# A nanobody against Trichoderma asperellum dynein light chain

A helix-borne glutamate stands out on the dynein light chain of Trichoderma asperellum, with three residues of the starting nanobody gathered around it. The site runs from this acidic patch across two isoleucines to a neighboring strand. All structures and binding changes here are computational predictions, and none is measured.

Target sequence: MADRPADAVNVREKLEAQIKSADMTEDMQQECIEVAQEAMSKFTIEKDIAQHIKRTMDERKGPTWHCIVGRNFGSFVTHETKHFIYFYLGHCAILLFKTQ

Starting nanobody: QVQLQESGGGLVQPGGSLRLSCAASGRTFSYYAMGWFRQAPGKGREFVASITSSGSSTDYTDSVKGRFTISRDNAKNTMYLQMNNLKPEDTATYYCARLSGILLGSRNYRAHHWGQGTQVTVSS

Folding the sequences together gives this model.
Amino acid sequence: MADRPADAVNVREKLEAQIKSADMTEDMQQECIEVAQEAMSKFTIEKDIAQHIKRTMDERKGPTWHCIVGRNFGSFVTHETKHFIYFYLGHCAILLFKTQ
Amino acid sequence: QVQLQESGGGLVQPGGSLRLSCAASGRTFSYYAMGWFRQAPGKGREFVASITSSGSSTDYTDSVKGRFTISRDNAKNTMYLQMNNLKPEDTATYYCARLSGILLGSRNYRAHHWGQGTQVTVSS
């Protein structure tokens, strides 16, 4: 009764996401989370995760997006209306917003 | 726009049980912590129970611990409150809400996108 290989792999495939604050349409919230999930599947360094998310959003939605990935940080930013989301993905906090 | 709709309230005798449901519209239910709140006549709205986005952690106000169980089914976009051993003091309108805030484990929640409420009346 010691082996649990398949369940562990499935659990690790998608990290728990929890939105903490958003000024953003429901569809875009979903897209931001999916982009972040992809970035965290590809990269382990916070800077690389943030870079992937920012570049993906710039490409898909137009510039200029900004992304911060970390564990414990304070922030105060000005953002374009309907283009701000702050969420956890696993133990990472992700701040993602657009400016003109 | 997200909408929340409570159901399952009713009139029940002391010691009875009810199960409340909160159905959510939209695509983001599984990404939000959720909570149950209640408001008795002449009183403010008070916290009852909360649950994280995945359901991995729950919290309860002291007066309902051991009697109420919060749960969620993210595939059905629905949250539940199982209420057992109901007391007259539980009589209230029950509301569900999405929760936001930095420290969910410390009850530093802000509740948003309230439902319309469902009445629970416990009387003999």

Numbering is sequential along each chain and follows no antibody scheme. Target residues are labeled as such, and all others belong to the binder.

In the starting model, Val2, Thr28 and Arg98 meet target Glu26, while Arg27 pairs with target Asp27. Tyr31 and Tyr32 of CDR1 cover target Ile19. Ser53 and Ser54 of CDR2 hydrogen-bond along target Glu16 to Gln18, and CDR3 reaches target Lys20.

Each round modifies the reference, meaning the best design so far, and is compared with it. Substitutions carry forward only where stated.

## Round 1: Gly26His

Gly26His likely disfavors complex formation, and by a wide margin. Gly26 sits in CDR1 and only grazes target Glu26. The histidine variant yields no reliable bound arrangement, so its contacts are unknown. Glycine allows backbone angles that other residues resist, and replacing it may distort the loop that presents Arg27 and Thr28.

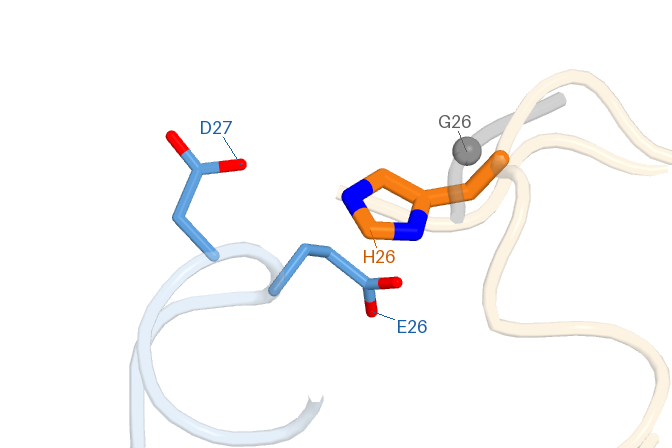
Gly26His overlaid on the reference pose near target Glu26 and Asp27, with the old residue gray, the new side chain orange and target residues blue. Each close-up shows one of several predicted models, with close polar atoms joined by dashes; the text counts only contacts that most of the models share.

## Round 2: Gly26Phe/Arg27Leu

Once Gly26Phe/Arg27Leu is in the sequence, predicted affinity is much lower. The model cannot place this binder with confidence. Leucine cannot reproduce the salt bridge from Arg27 to target Asp27, and position 26 again receives a ring. Either could be responsible, although the previous round suggests that losing the glycine may be enough.

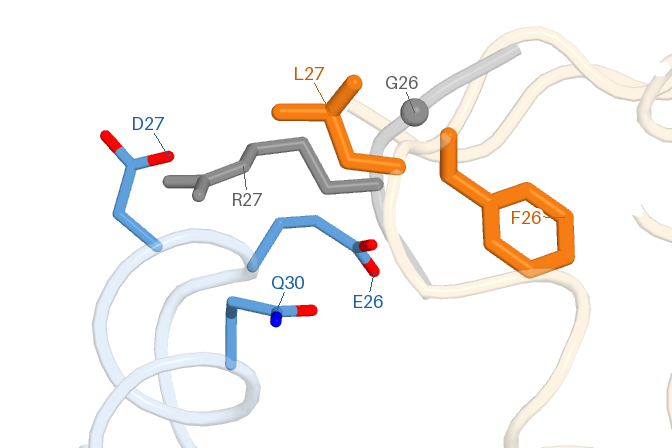
Gly26Phe/Arg27Leu overlaid on the reference pose beside target Glu26, Asp27 and Gln30.

## Round 3: Tyr31Leu

Modeled next is Tyr31Leu, which appears to leave binding about the same. Tyr31 rests against target Ala17, Ile19, Gln30 and Ile33, and hydrogen-bonds to that glutamine. Leucine keeps the packing on both isoleucines and the main-chain hydrogen bond with target Ile19, but gives up the rest.

Around target Glu26, Arg27 gains a backbone hydrogen bond, while Thr28 loses its hydrogen bond and Arg98 its salt bridge. Covering the isoleucines may be the essential job at position 31, and leucine can do it. The reference keeps tyrosine.

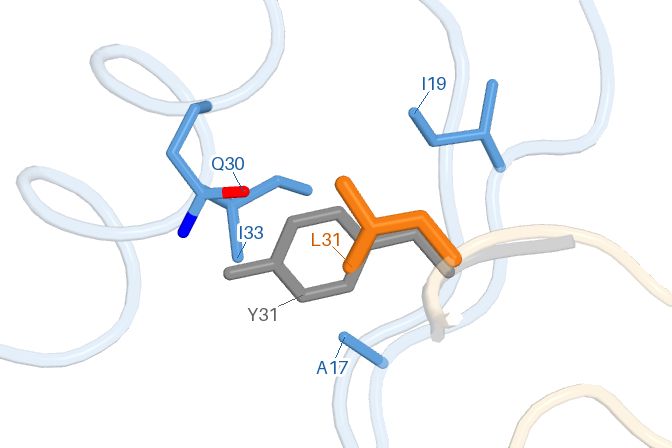
Tyr31Leu among target Ala17, Ile19, Gln30 and Ile33.

## Round 4: Arg98Leu/Gly101Asn

Arg98Leu/Gly101Asn makes predicted binding far weaker. In the reference, these CDR3 residues supply a salt bridge to target Glu26 and a main-chain hydrogen bond with target Lys20, respectively. No dependable complex emerges for the variant. Leucine removes the charge, and asparagine adds a side chain where the two backbones meet, but their effects cannot be separated.

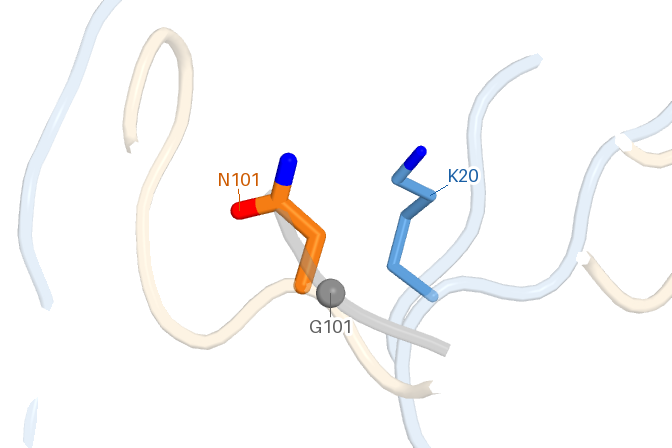
Gly101Asn beside target Lys20.

## Round 5: Gly101Arg

Carrying Gly101Arg, the binder is expected to interact much more weakly than the reference does. Its placement is uncertain, this time with Arg98 intact. Arginine brings bulk and positive charge to the main-chain pairing with target Lys20. Since the neutral asparagine also appears in a poor variant, a need for glycine's small size or flexibility is the simplest inference.

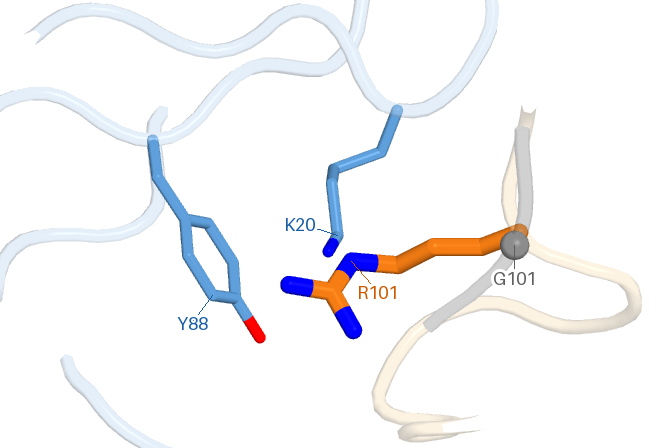
Gly101Arg overlaid on the reference pose near target Lys20 and Tyr88.

## Round 6: Thr52Arg

The takeaway for Thr52Arg is that modeled binding deteriorates sharply. Thr52 in CDR2 has only marginal contact with target Glu16 and Gln18. An arginine might in principle pair with the glutamate, but no convincing complex is found. Its long side chain may disturb the close approach of Ser53 and Ser54.

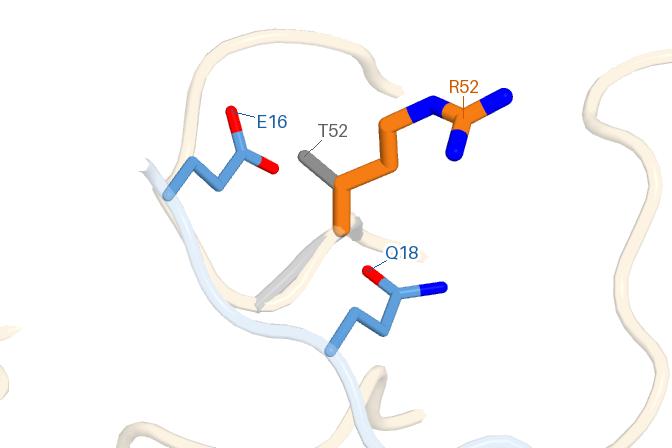
Thr52Arg overlaid on the reference pose near target Glu16 and Gln18.

## Round 7: Tyr31Arg

Tyr31Arg likely disfavors complex formation heavily. The variant has no well-defined position on the target. Tyrosine and leucine both lay a nonpolar surface over target Ile19 and Ile33, whereas arginine would bring a charged group that is costly to strip of water. Together, the three residues suggest that this patch needs hydrophobic cover.

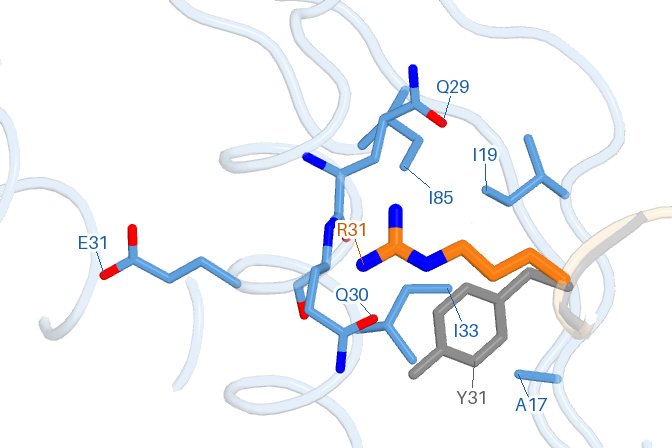
Tyr31Arg overlaid on the reference pose, with nearby target residues including Ala17, Ile19, Gln30 and Ile33.

## Round 8: Thr28Ser

With Thr28Ser in the sequence, computed affinity is far lower. Thr28 hydrogen-bonds to target Glu26 and nestles against both it and target Gln29. Serine retains the hydroxyl and lacks only a methyl group, yet the model no longer settles on a complex. Threonine's branched shape may provide necessary packing or help hold CDR1 in position.

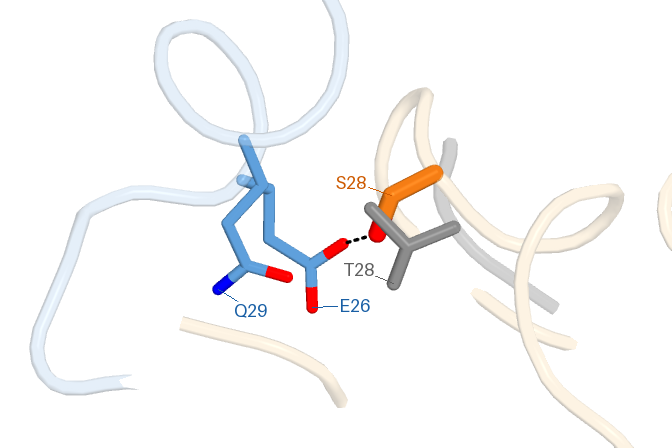
Thr28Ser beside target Glu26 and Gln29.

## Round 9: Thr28Ala

The substitution modeled here is Thr28Ala, and it appears to impair binding severely. Again there is no trustworthy bound structure. Alanine lacks both the hydroxyl and the branch that threonine sets against target Glu26 and Gln29. Because serine also fares badly, the missing branch is a better shared explanation than the missing hydrogen bond.

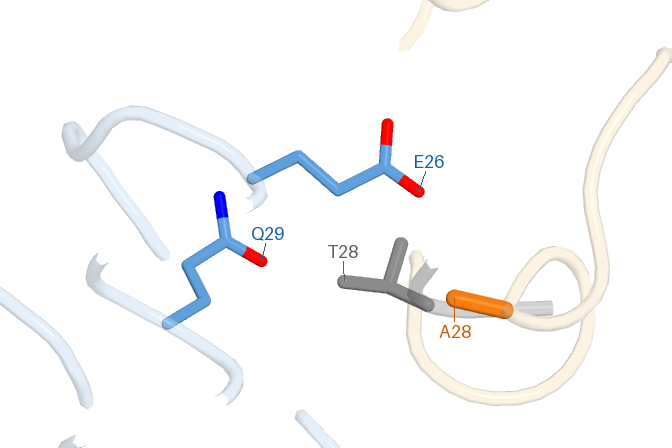
Thr28Ala beside target Glu26 and Gln29.

## Round 10: Ser53Arg/Ser100Gln

Ser53Arg/Ser100Gln is predicted to make binding much weaker. Ser53 fits closely against the target strand, hydrogen-bonding to the backbone of target Ala17 and engaging target Gln18 through both side chain and main chain. Ser100 merely brushes target Lys20. The variant cannot be positioned reliably. Crowding of the Ser53 network by arginine is plausible, but a contribution from the glutamine cannot be excluded.

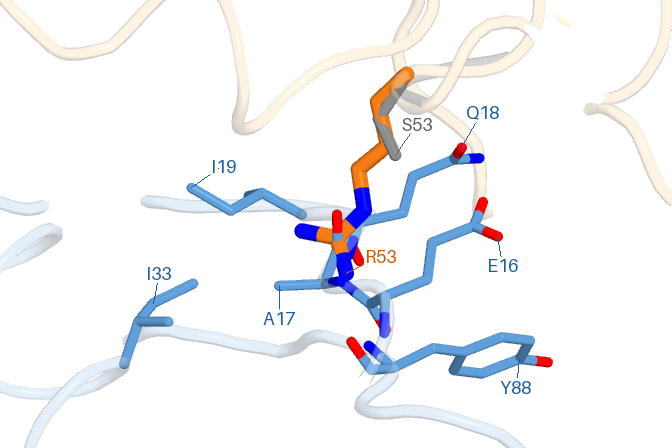
Ser53Arg overlaid on the reference pose, with nearby target residues including Glu16, Ala17, Gln18 and Ile19.

## Round 11: Tyr32Leu

Carrying Tyr32Leu, the binder forms a predicted interaction far weaker than that of the reference. Tyr32 leans on target Ile19 and hydrogen-bonds to target Gln29, while the leucine variant gives no credible arrangement to inspect. Leucine stays hydrophobic but lacks the ring's reach and hydroxyl. One or both seem to matter more here than at position 31.

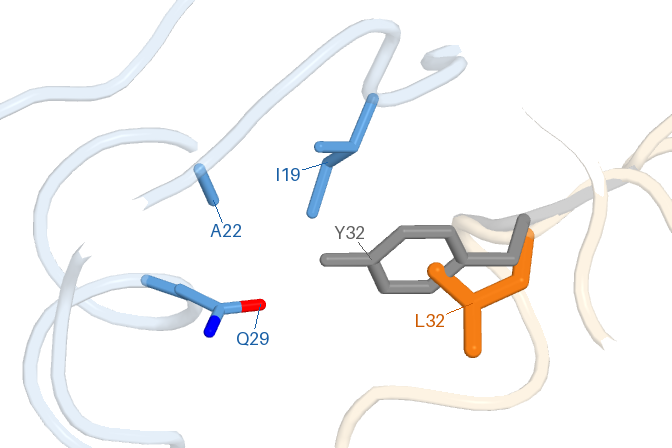
Tyr32Leu overlaid on the reference pose near target Ile19, Ala22 and Gln29.

## Round 12: Ile102Glu

For Ile102Glu, the takeaway is that predicted binding improves. The backbone of Ile102 in CDR3 hydrogen-bonds to target Lys20, whereas the glutamate makes only slight contact with it. Elsewhere, Arg27 gains a backbone hydrogen bond to target Glu26, though that bond also appears with Tyr31Leu without a net benefit.

A negative charge near the lysine may be favorable, but no salt bridge is seen and the contacts do not fully explain the gain. This variant becomes the reference.

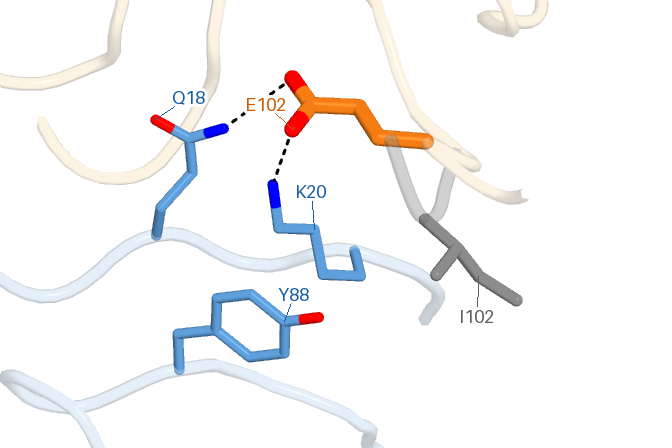
Ile102Glu near target Gln18, Lys20 and Tyr88.

## Round 13: Ser100Thr/Arg110Asp

Ser100Thr/Arg110Asp likely favors complex formation. Threonine at position 100 touches target Lys20 as lightly as serine does, and neither residue at position 110 has a persistent target contact. The interface therefore offers no direct explanation. A change in CDR3 shape or overall charge is possible, and neither substitution can be credited alone. Both join Ile102Glu in the new reference.

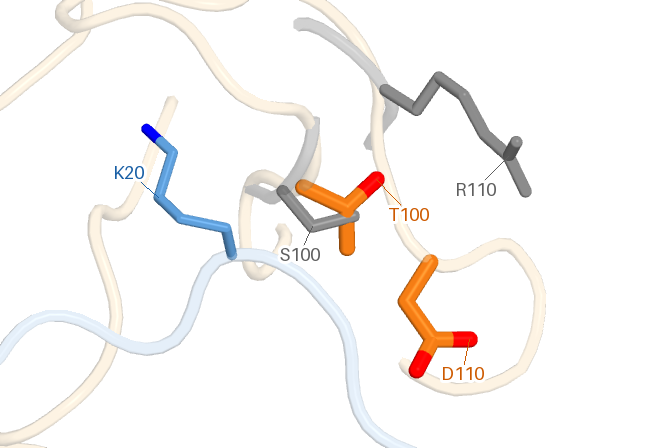
Ser100Thr/Arg110Asp, shown with target Lys20.

## Round 14: Ser30Tyr

Once Ser30Tyr is in the sequence, affinity is expected to be lower. Ser30 in CDR1 skims target Ala17. The tyrosine also reaches target Lys14, but packs firmly against neither. Meanwhile, Arg27 loses a hydrogen bond to target Gln30 that it makes in the current reference, and Tyr31 gains one to the same residue. The ring may shift CDR1 without adding enough contact to compensate.

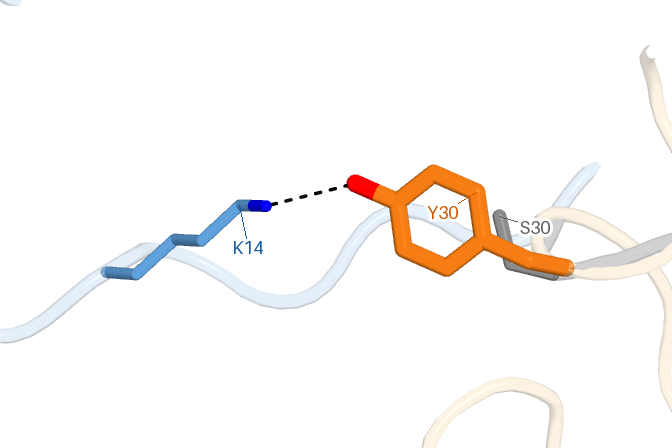
Ser30Tyr near target Lys14.

## Round 15: Thr52Ser

This round models Thr52Ser, which appears to leave binding essentially unaffected. Threonine lightly touches target Gln18 in the current reference, and serine is similarly peripheral to target Glu16 and Gln18. Considered alongside the arginine variant, this suggests that position 52 needs a compact residue and gains little from the methyl group. Threonine stays.

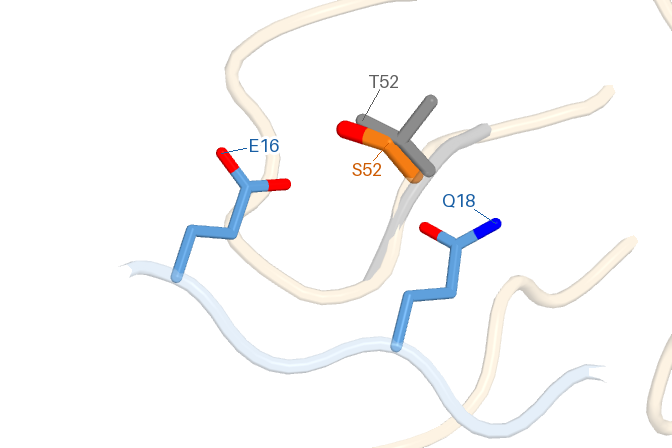
Thr52Ser near target Glu16 and Gln18.

## Round 16: Leu103Ser

Leu103Ser makes no appreciable difference to predicted binding. Leu103 in CDR3 lies at the fringe of target Lys20, and serine has no lasting target contact at all. The leucine apparently buries too little surface against the target for its removal to matter. The reference is unchanged.

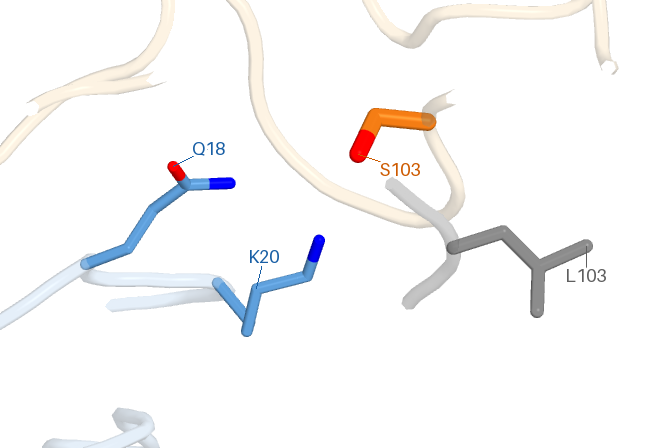
Leu103Ser near target Gln18 and Lys20, with the reference binder overlaid on the new pose.

## Round 17: Ala33Leu

Carrying Ala33Leu, the binder is modeled to interact far more weakly than the reference. Ala33 in CDR1 scarcely reaches target Gln18, whereas leucine packs against it, so added contact accompanies a worse prediction. Nonpolar bulk may be a poor match for this glutamine, which hydrogen-bonds with Ser53, or it may strain the adjoining loops. The contacts do not settle the cause.

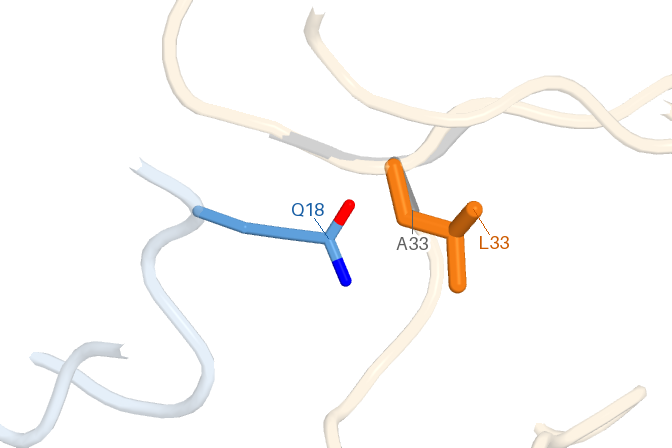
Ala33Leu beside target Gln18.

## The resulting design

The best design comes from round 13 and carries Ser100Thr/Ile102Glu/Arg110Asp, all in CDR3. Its predicted binding is far better than that of the start, although confidence in the modeled interface is only moderate.

Final nanobody: QVQLQESGGGLVQPGGSLRLSCAASGRTFSYYAMGWFRQAPGKGREFVASITSSGSSTDYTDSVKGRFTISRDNAKNTMYLQMNNLKPEDTATYYCARLTGELLGSRNYDAHHWGQGTQVTVSS

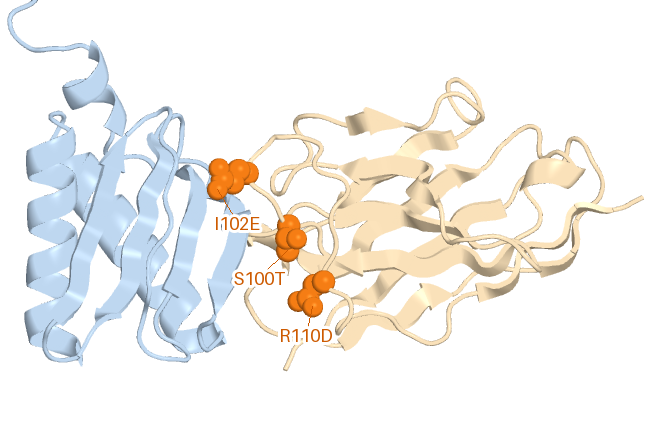
The whole final complex, with the target pale blue, the binder pale orange and the side chains that differ from the start as orange spheres.

## What the target wants from a binder

The predictions favor an interface carried largely by CDR1. Position 31 needs hydrophobic cover for target Ile19 and Ile33, from tyrosine or leucine. Position 32 prefers tyrosine, which spans target Ile19 and Gln29, and position 28 prefers threonine against target Glu26 and Gln29. Arg27 complements target Asp27 and also bonds to target Glu26 and Gln30, though it is never replaced alone. The same caveat applies to Arg98, whose starting salt bridge is absent from the final model.

Along the strand, the models favor small residues that let the chains approach closely. Ser53 and Ser54 supply hydrogen bonds across target Glu16 to Gln18, position 52 accepts threonine or serine, and Gly101 pairs with the backbone of target Lys20. The predicted gains lie at the CDR3 periphery, with glutamate at 102 and the combination of Thr100 and Asp110, while position 103 tolerates serine.

The predictions argue against arginine at 31, 52 or 101, against trimming Thr28, and against leucine at 32. They also discourage bulky replacements for Gly26, Ser30 and Ala33, even though these residues make little contact with the target themselves.